# Design review: an antibody Fv against a PadR family regulator

The target is a PadR family transcriptional regulator from the TACK group.

Target sequence: MGKPLERLKYSITLNNLWLYIIKLVKEKPMYSREIHKMIKEKFNIKTDIITVYSVLYRLEKGGFIKRSGNYRKYYELTEKGEKEFQEGLKVLENILIMLK

Starting heavy (HC) and light (LC) chains, each numbered sequentially: VH: QVQLVQSGAEVKKPGSSVKVSCKASGYTYIYIIIHWVRQAPGQGLEWMGWIQIYYDVIQYNEKFKGRVTITADKSTSTAYMELSSLRSEDTAVYYCARSPEDYGYWGQGTTVTVSS VL: DIQMTQSPSSLSASVGDRVTITCKASQNIDYLLAWYQQKPGKAPKSLISSETTLASGVPSRFSGSGSGTDFTLTISSLQPEDFATYFCQQQSSPFVTFGQGTKVEIK

In silico complex, binder last:
Amino acid sequence: MGKPLERLKYSITLNNLWLYIIKLVKEKPMYSREIHKMIKEKFNIKTDIITVYSVLYRLEKGGFIKRSGNYRKYYELTEKGEKEFQEGLKVLENILIMLK
Amino acid sequence: QVQLVQSGAEVKKPGSSVKVSCKASGYTYIYIIIHWVRQAPGQGLEWMGWIQIYYDVIQYNEKFKGRVTITADKSTSTAYMELSSLRSEDTAVYYCARSPEDYGYWGQGTTVTVSS
Amino acid sequence: DIQMTQSPSSLSASVGDRVTITCKASQNIDYLLAWYQQKPGKAPKSLISSETTLASGVPSRFSGSGSGTDFTLTISSLQPEDFATYFCQQQSSPFVTFGQGTKVEIK
């Protein structure tokens, strides 16, 4: 379906967009349009806004992020989300160690 | 690349239902969003809803008052749109499409004709 | 619901003309606007996403501009293959809406 390197890039970016979303909302509460824009600006990942909506929906349903602020328009990281993110980073680090 | 292939044309009587399929091929990632859009003869585009196939996350256009059901089979990367209680004004070409930021491909269209 | 209003609804132009089509949103949609081209009997084709980004294979004579509520599609030098109907679309909410379309005809 494309070169092995391209498949790897998709696997660690678009197929795991939650990592980048959590990294962003960890820094400050954000709303969906801001998250979409910052994914491109900070990580150079091009995605559509509806993909961002769907991942945010799943993350909120799972308790990894929550709505915050007046009018509940911002997303912020939960303790569960922070733990999941740190475990995700461990997985990536261990894989890199094993492959070196 | 990604292709969207839809099921064939259908002729239906008022009051019946139609189910249109849209098979997506060539994907290398799991976040496949499929939109359903229809176009009556001589008319503009009318969005019906979208589905994220892997997580089964769905959004509908409320204008269809519960007549539309969008589903997916992620093992075959196929989305389905079912429209029930058909009326003559439901005669249209029904398209599945990807988001513009996601290559923006459209299926070939499925003509549904509702007549007695 | 976010309403998208295109103008004009139709226009006549000659090959080589500069053509502009506008799309106005009923509320701020930031940059979340797309443009499509549709020829008779065919499925729509994506031209521009995120206000200004050309889809792969779209000629550079097509450009998008605008902000917030007012957006413009420009064809800098109209070619014979550009006679078609053009639609704008917003995705600023989970509910998608299209403009009513602008038909570009041969003068």

None of these antibodies has been made or assayed; all structures and binding effects are predictions.

## LC Tyr31→Phe

LC Tyr31→Phe leaves predicted affinity about the same. In CDR-L1, the tyrosine rests against target His36 and Lys37 and hydrogen-bonds to target His36 and the backbone of Arg33 and Lys37. Phenylalanine, lacking the hydroxyl, holds no lasting contact. A new hydrogen bond from HC Ser99 to target Asp48 may offset the loss. The starting design remains the parent sequence.

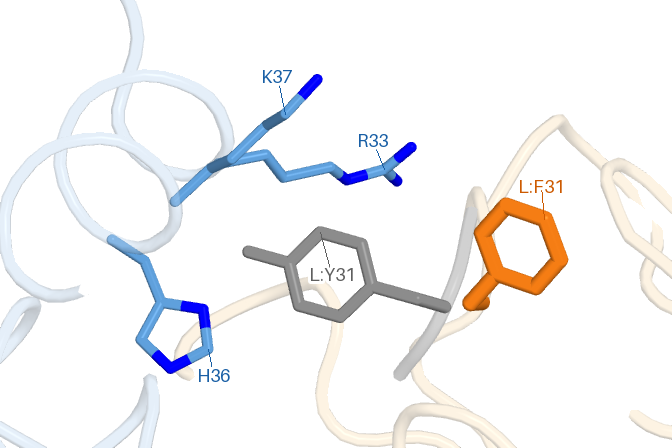
LC Tyr31→Phe, with the old side chain in gray, the new one in orange, and target Arg33, His36 and Lys37 in blue. Only one of the repeated predictions is pictured each time, with dashes for its possible hydrogen bonds; the description keeps to bonds found in a majority of the models.

## LC Ser93→Leu

Predicted binding is essentially unchanged by LC Ser93→Leu. This CDR-L3 position trades a backbone hydrogen bond to target Tyr53 for nonpolar contact with target Ile49, Ile50 and Tyr53. Nearby LC Gln91 loses its contact with target Ile50, so the gains and losses may cancel. The change is not kept.

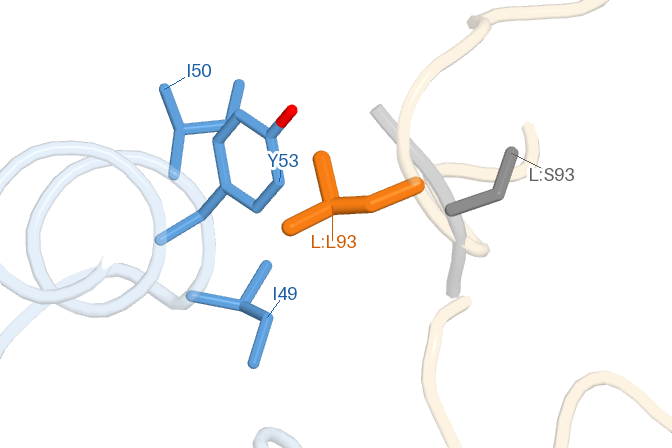
LC Ser93→Leu beside target Ile49, Ile50 and Tyr53.

## HC Glu101→Asp

With HC Glu101→Asp, predicted affinity rises. Both acids lie against target Asp48, but with the shorter one HC Asp102 also meets that residue, HC His35 reaches target Ile50, and HC Thr28 reaches target Tyr10. Since the charge is the same, a closer fit of CDR-H3 is the likelier explanation. This design becomes the parent sequence.

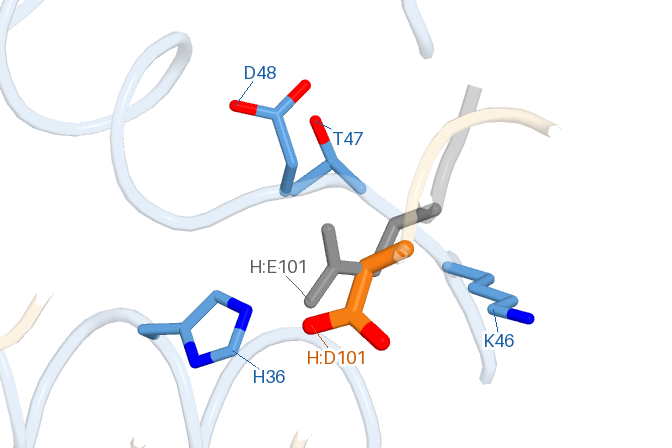
HC Glu101→Asp with target His36, Lys46, Thr47 and Asp48.

## HC Ser99→Ala

HC Ser99→Ala is predicted to impair binding severely. The CDR-H3 serine sits against target Asp48, whereas the alanine design has no reliably placed complex to inspect. Only a hydroxyl is removed, which suggests that this group matters as a partner for the carboxylate or as support for the loop. Serine stays.

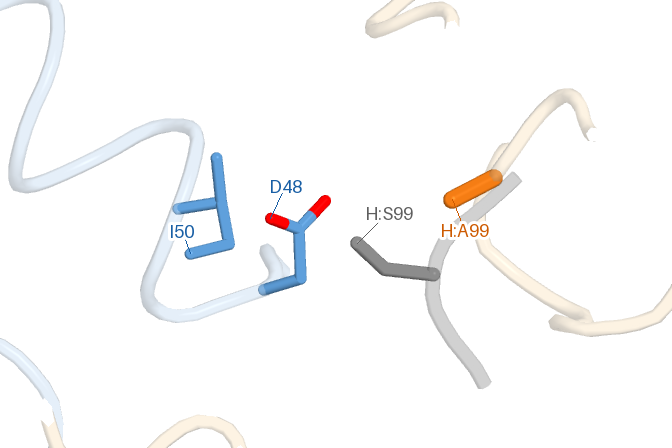
HC Ser99→Ala near target Asp48 and Ile50.

## HC Tyr31→Arg

Predicted affinity holds roughly steady with HC Tyr31→Arg. The CDR-H1 tyrosine touches target Leu14, Asn15, Thr51 and Val55; arginine keeps only Asn15, adding a hydrogen bond to it. The antibody shifts, bringing HC Tyr55 against target Ser54 and Val55, which may compensate for the missing ring. The parent sequence is retained.

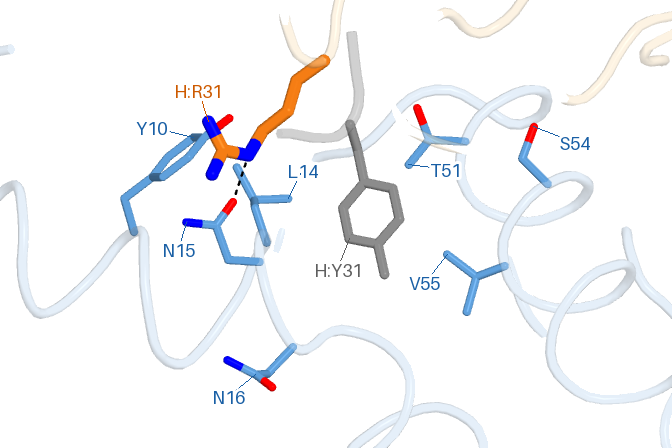
HC Tyr31→Arg among target residues including Leu14, Asn15, Thr51 and Val55.

## LC Ile29→Thr

LC Ile29→Thr makes predicted affinity fall sharply. The isoleucine only grazes target Arg33, and the threonine design cannot be positioned with confidence, so direct contacts do not explain the result. This hydrophobic side chain may anchor CDR-L1, whose neighboring residues engage the target. The change is dropped.

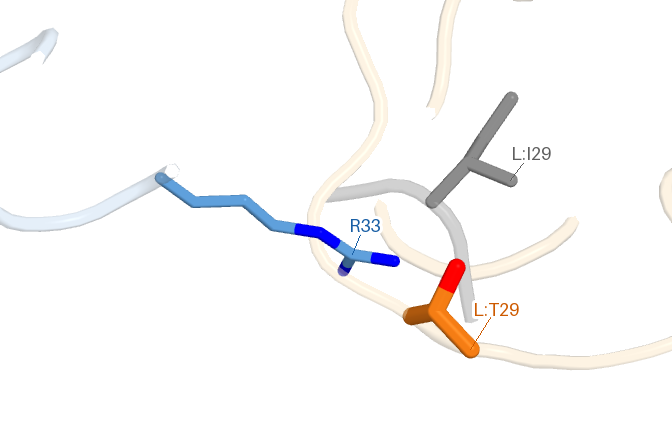
LC Ile29→Thr overlaid on the parent's pose, with target Arg33.

## LC Pro94→Phe

Predicted affinity falls with LC Pro94→Phe. Either residue contacts target Tyr53, but elsewhere HC Thr28, His35 and Trp50 lose contact with target Tyr10, Ile50 and Ser54, respectively. Replacing a compact, rigid proline with a bulky ring may reshape CDR-L3 and disturb how the heavy chain sits. Proline is retained.

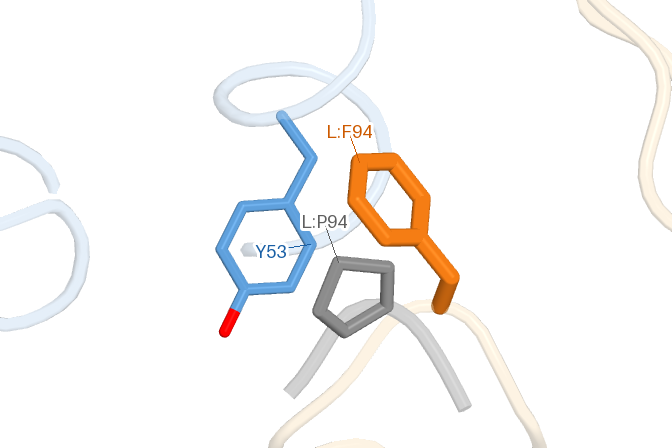
LC Pro94→Phe next to target Tyr53.

## LC Ile29→Gln

LC Ile29→Gln is predicted to impair binding greatly. Again there is only a glancing contact with target Arg33 to lose, yet no dependable binding arrangement emerges. Polar replacements of different shapes fare alike, supporting the inference that the loop needs a hydrophobic anchor here. Isoleucine stays.

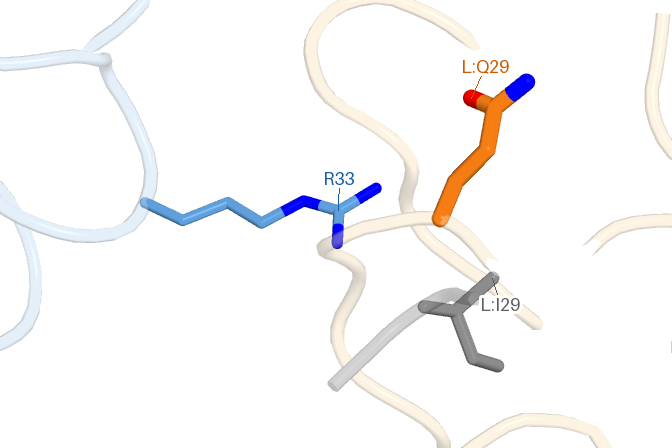
LC Ile29→Gln superimposed on the parent's pose, near target Arg33.

## HC Tyr29→Ser

With HC Tyr29→Ser, predicted affinity falls. The CDR-H1 tyrosine lies against target Leu14. Serine instead touches target Tyr10 and hydrogen-bonds to target Asn15, while HC Thr28 loses its own contact with that tyrosine. The new polar bond apparently cannot replace the ring's hydrophobic contact or its support of the loop. The change is discarded.

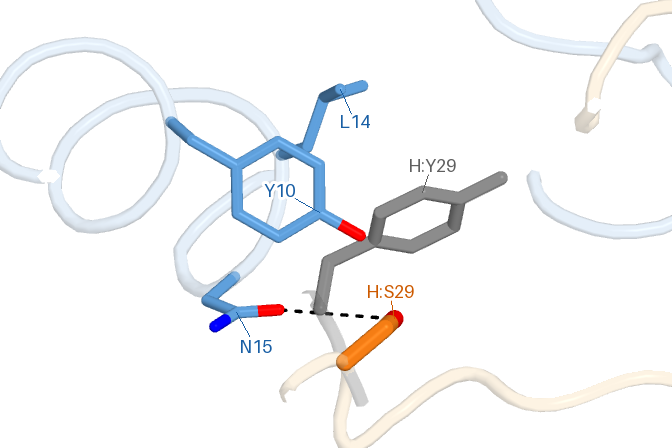
HC Tyr29→Ser with target Tyr10, Leu14 and Asn15.

## HC Ser99→Leu

A steep fall in predicted affinity follows HC Ser99→Leu. Unlike serine, leucine hardly meets target Asp48, and HC Asp101 also loses its hold there. HC Asp102 gains a salt bridge to target Lys46, without rescuing the design. Together with the alanine result, this suggests a need for a small polar group beside the target's carboxylate. The parent sequence stands.

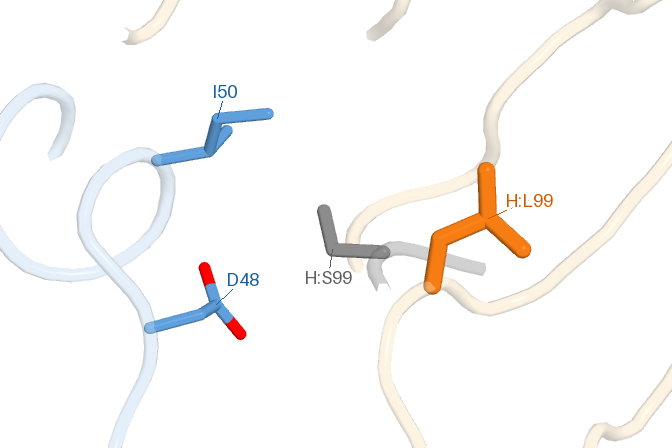
HC Ser99→Leu beside target Asp48 and Ile50.

## HC Tyr31→Asp

HC Tyr31→Asp is predicted to improve binding. Where tyrosine covers target Leu14, Asn15, Thr51 and Val55, aspartate only brushes Leu14 and Thr51, and other CDR-H1 contacts disappear. However, HC Tyr54 now meets target Asn15, HC Tyr55 hydrogen-bonds to the backbone of target Leu14, and HC Ile33 reaches target Asp48. A short side chain may let CDR-H2 settle in a way that tyrosine and arginine do not. The parent sequence now carries HC Tyr31→Asp + HC Glu101→Asp.

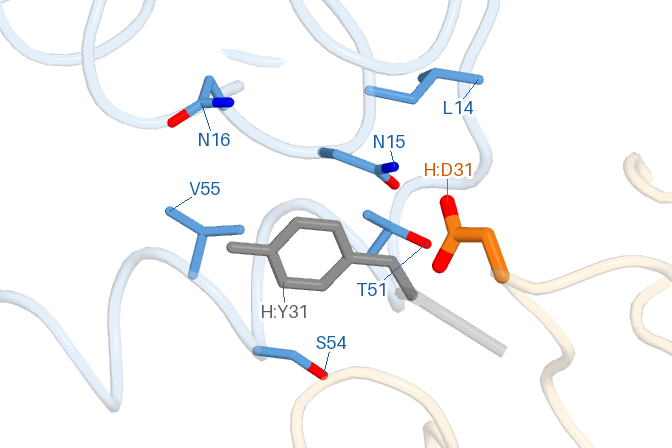
HC Tyr31→Asp among target residues including Leu14, Asn15, Thr51 and Val55.

## HC Tyr55→Trp

Predicted affinity falls substantially with HC Tyr55→Trp. This CDR-H2 tyrosine lies over target Ser54 and Val55, hydrogen-bonds to the backbone of target Leu14, and bonds through its own backbone to target Arg58. Tryptophan merely leans on that arginine, and HC Tyr54 loses target Asn15. The larger ring, with no hydroxyl, probably cannot reproduce tyrosine's fit. Tyrosine is kept.

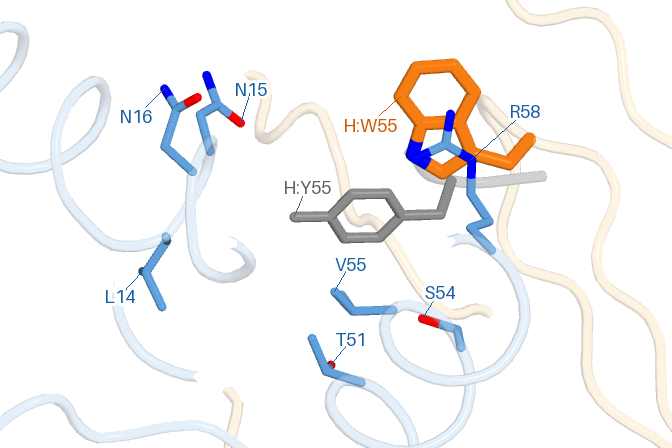
HC Tyr55→Trp with target residues including Leu14, Ser54, Val55 and Arg58.

## HC Asp101→Pro

HC Asp101→Pro is predicted to impair binding markedly. The aspartate sits close to the similarly charged target Asp48, which proline scarcely reaches. Despite removing that possible repulsion, the design loses the HC Tyr55 hydrogen bonds to target Leu14 and Arg58. Proline's restricted backbone may distort CDR-H3, with effects that spread to CDR-H2. Aspartate stays.

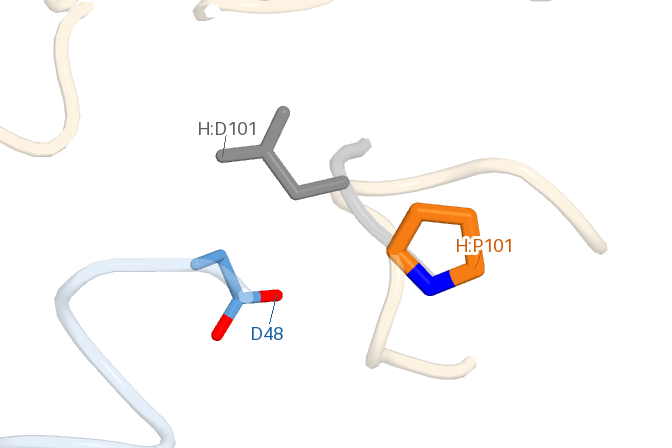
HC Asp101→Pro near target Asp48, with the parent overlaid on the new pose.

## HC Tyr55→Lys

With HC Tyr55→Lys, predicted affinity falls far below that of the parent sequence. No trustworthy complex emerges to compare with tyrosine's contacts at target Leu14, Ser54, Val55 and Arg58. Lysine lacks both ring and hydroxyl and would put positive charge near the arginine. As with tryptophan, the site appears to favor tyrosine specifically, and the change is dropped.

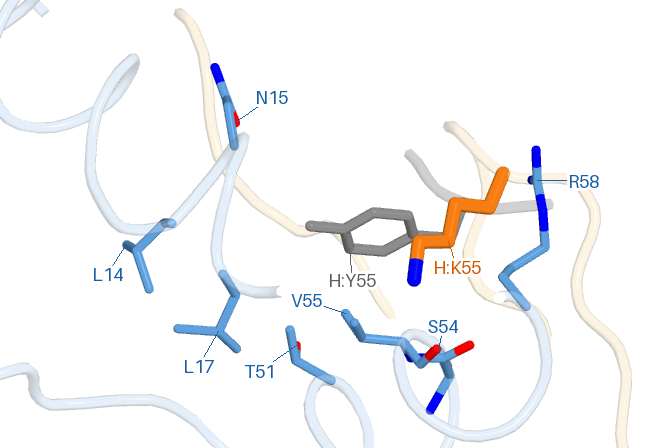
HC Tyr55→Lys placed on the parent's pose, with target residues including Leu14, Ser54, Val55 and Arg58.

## LC Tyr31→Lys

LC Tyr31→Lys is predicted to impair binding. Lysine gives up tyrosine's contacts with target His36 and Lys37 and forms no stable replacement. Phenylalanine loses these too, without penalty in the starting sequence, so the cause may instead be the missing ring or added positive charge near target Arg33 and Lys37. The parent sequence is unchanged.

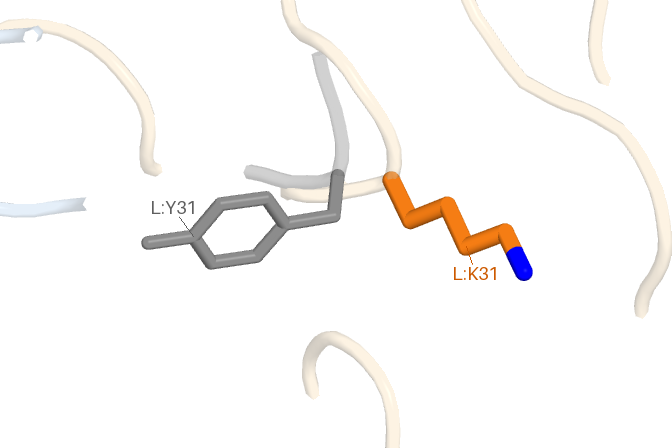
LC Tyr31→Lys with the parent overlaid on the new pose and no target residue near enough to show.

## LC Ser92→Gly

Predicted affinity rises with LC Ser92→Gly. This CDR-L3 position keeps its backbone hydrogen bond to target Tyr53 and now bonds to target Arg33 through the backbone instead of a side chain. LC Asn28 also gains a backbone bond to that arginine, and HC Tyr55 settles against target Arg58. Glycine's small size and flexibility may give target Arg33 better access to backbone carbonyls. The change is carried forward.

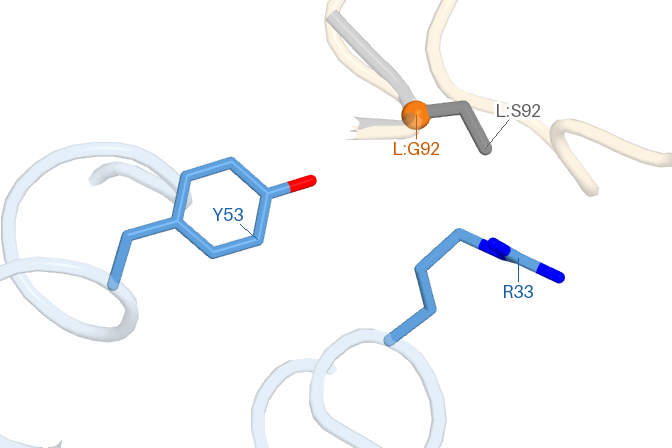
LC Ser92→Gly with target Arg33 and Tyr53.

## HC Tyr31→Asp + HC Glu101→Asp + LC Ser92→Gly

The best design overall combines these changes. Its predicted affinity is far above the starting design's, and its interface is modelled with confidence.

Final sequence: VH: QVQLVQSGAEVKKPGSSVKVSCKASGYTYIDIIIHWVRQAPGQGLEWMGWIQIYYDVIQYNEKFKGRVTITADKSTSTAYMELSSLRSEDTAVYYCARSPDDYGYWGQGTTVTVSS VL: DIQMTQSPSSLSASVGDRVTITCKASQNIDYLLAWYQQKPGKAPKSLISSETTLASGVPSRFSGSGSGTDFTLTISSLQPEDFATYFCQQQGSPFVTFGQGTKVEIK

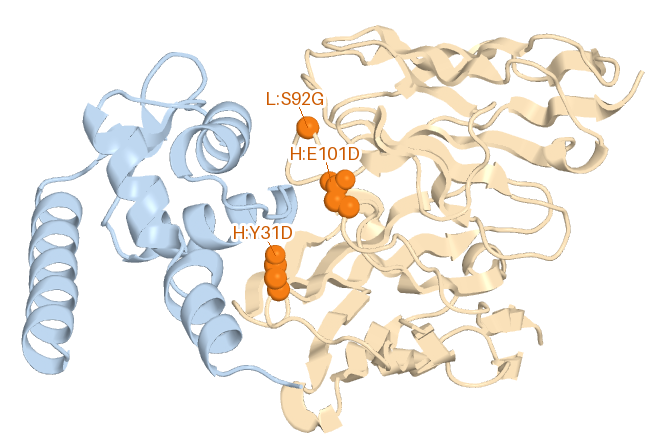
The final complex, with the target in pale blue, the antibody in pale orange and the side chains changed from the start as orange spheres.

The predictions favor a heavy chain fitted closely to the target's Asp48 to Arg58 stretch and to its Leu14 and Asn15. At HC 55 they favor tyrosine, which combines ring contacts with hydrogen bonds. At HC 99 they favor serine, and at HC 31 and 101 a short aspartate. In the final model, HC Ser99 hydrogen-bonds to target Asp48 and HC Asp31 to target Thr51. HC Ile33, His35 and Trp50 surround target Ile50, though no design tests them.

The light chain's modelled hold centers on target Arg33 and Tyr53, through backbone hydrogen bonds and a salt bridge from LC Asp30 to the arginine. The predictions favor glycine at LC 92, proline at LC 94, hydrophobic isoleucine at LC 29, and an aromatic ring at both LC 31 and HC 29.

They disfavor polar residues at LC 29, nonpolar ones at HC 99, proline at HC 101, lysine at HC 55 or LC 31, and larger rings at HC 55 or LC 94. Every retained change shortens a side chain, apparently letting neighboring residues fit better, but trimming HC Ser99 or HC Tyr29 is predicted to impair binding.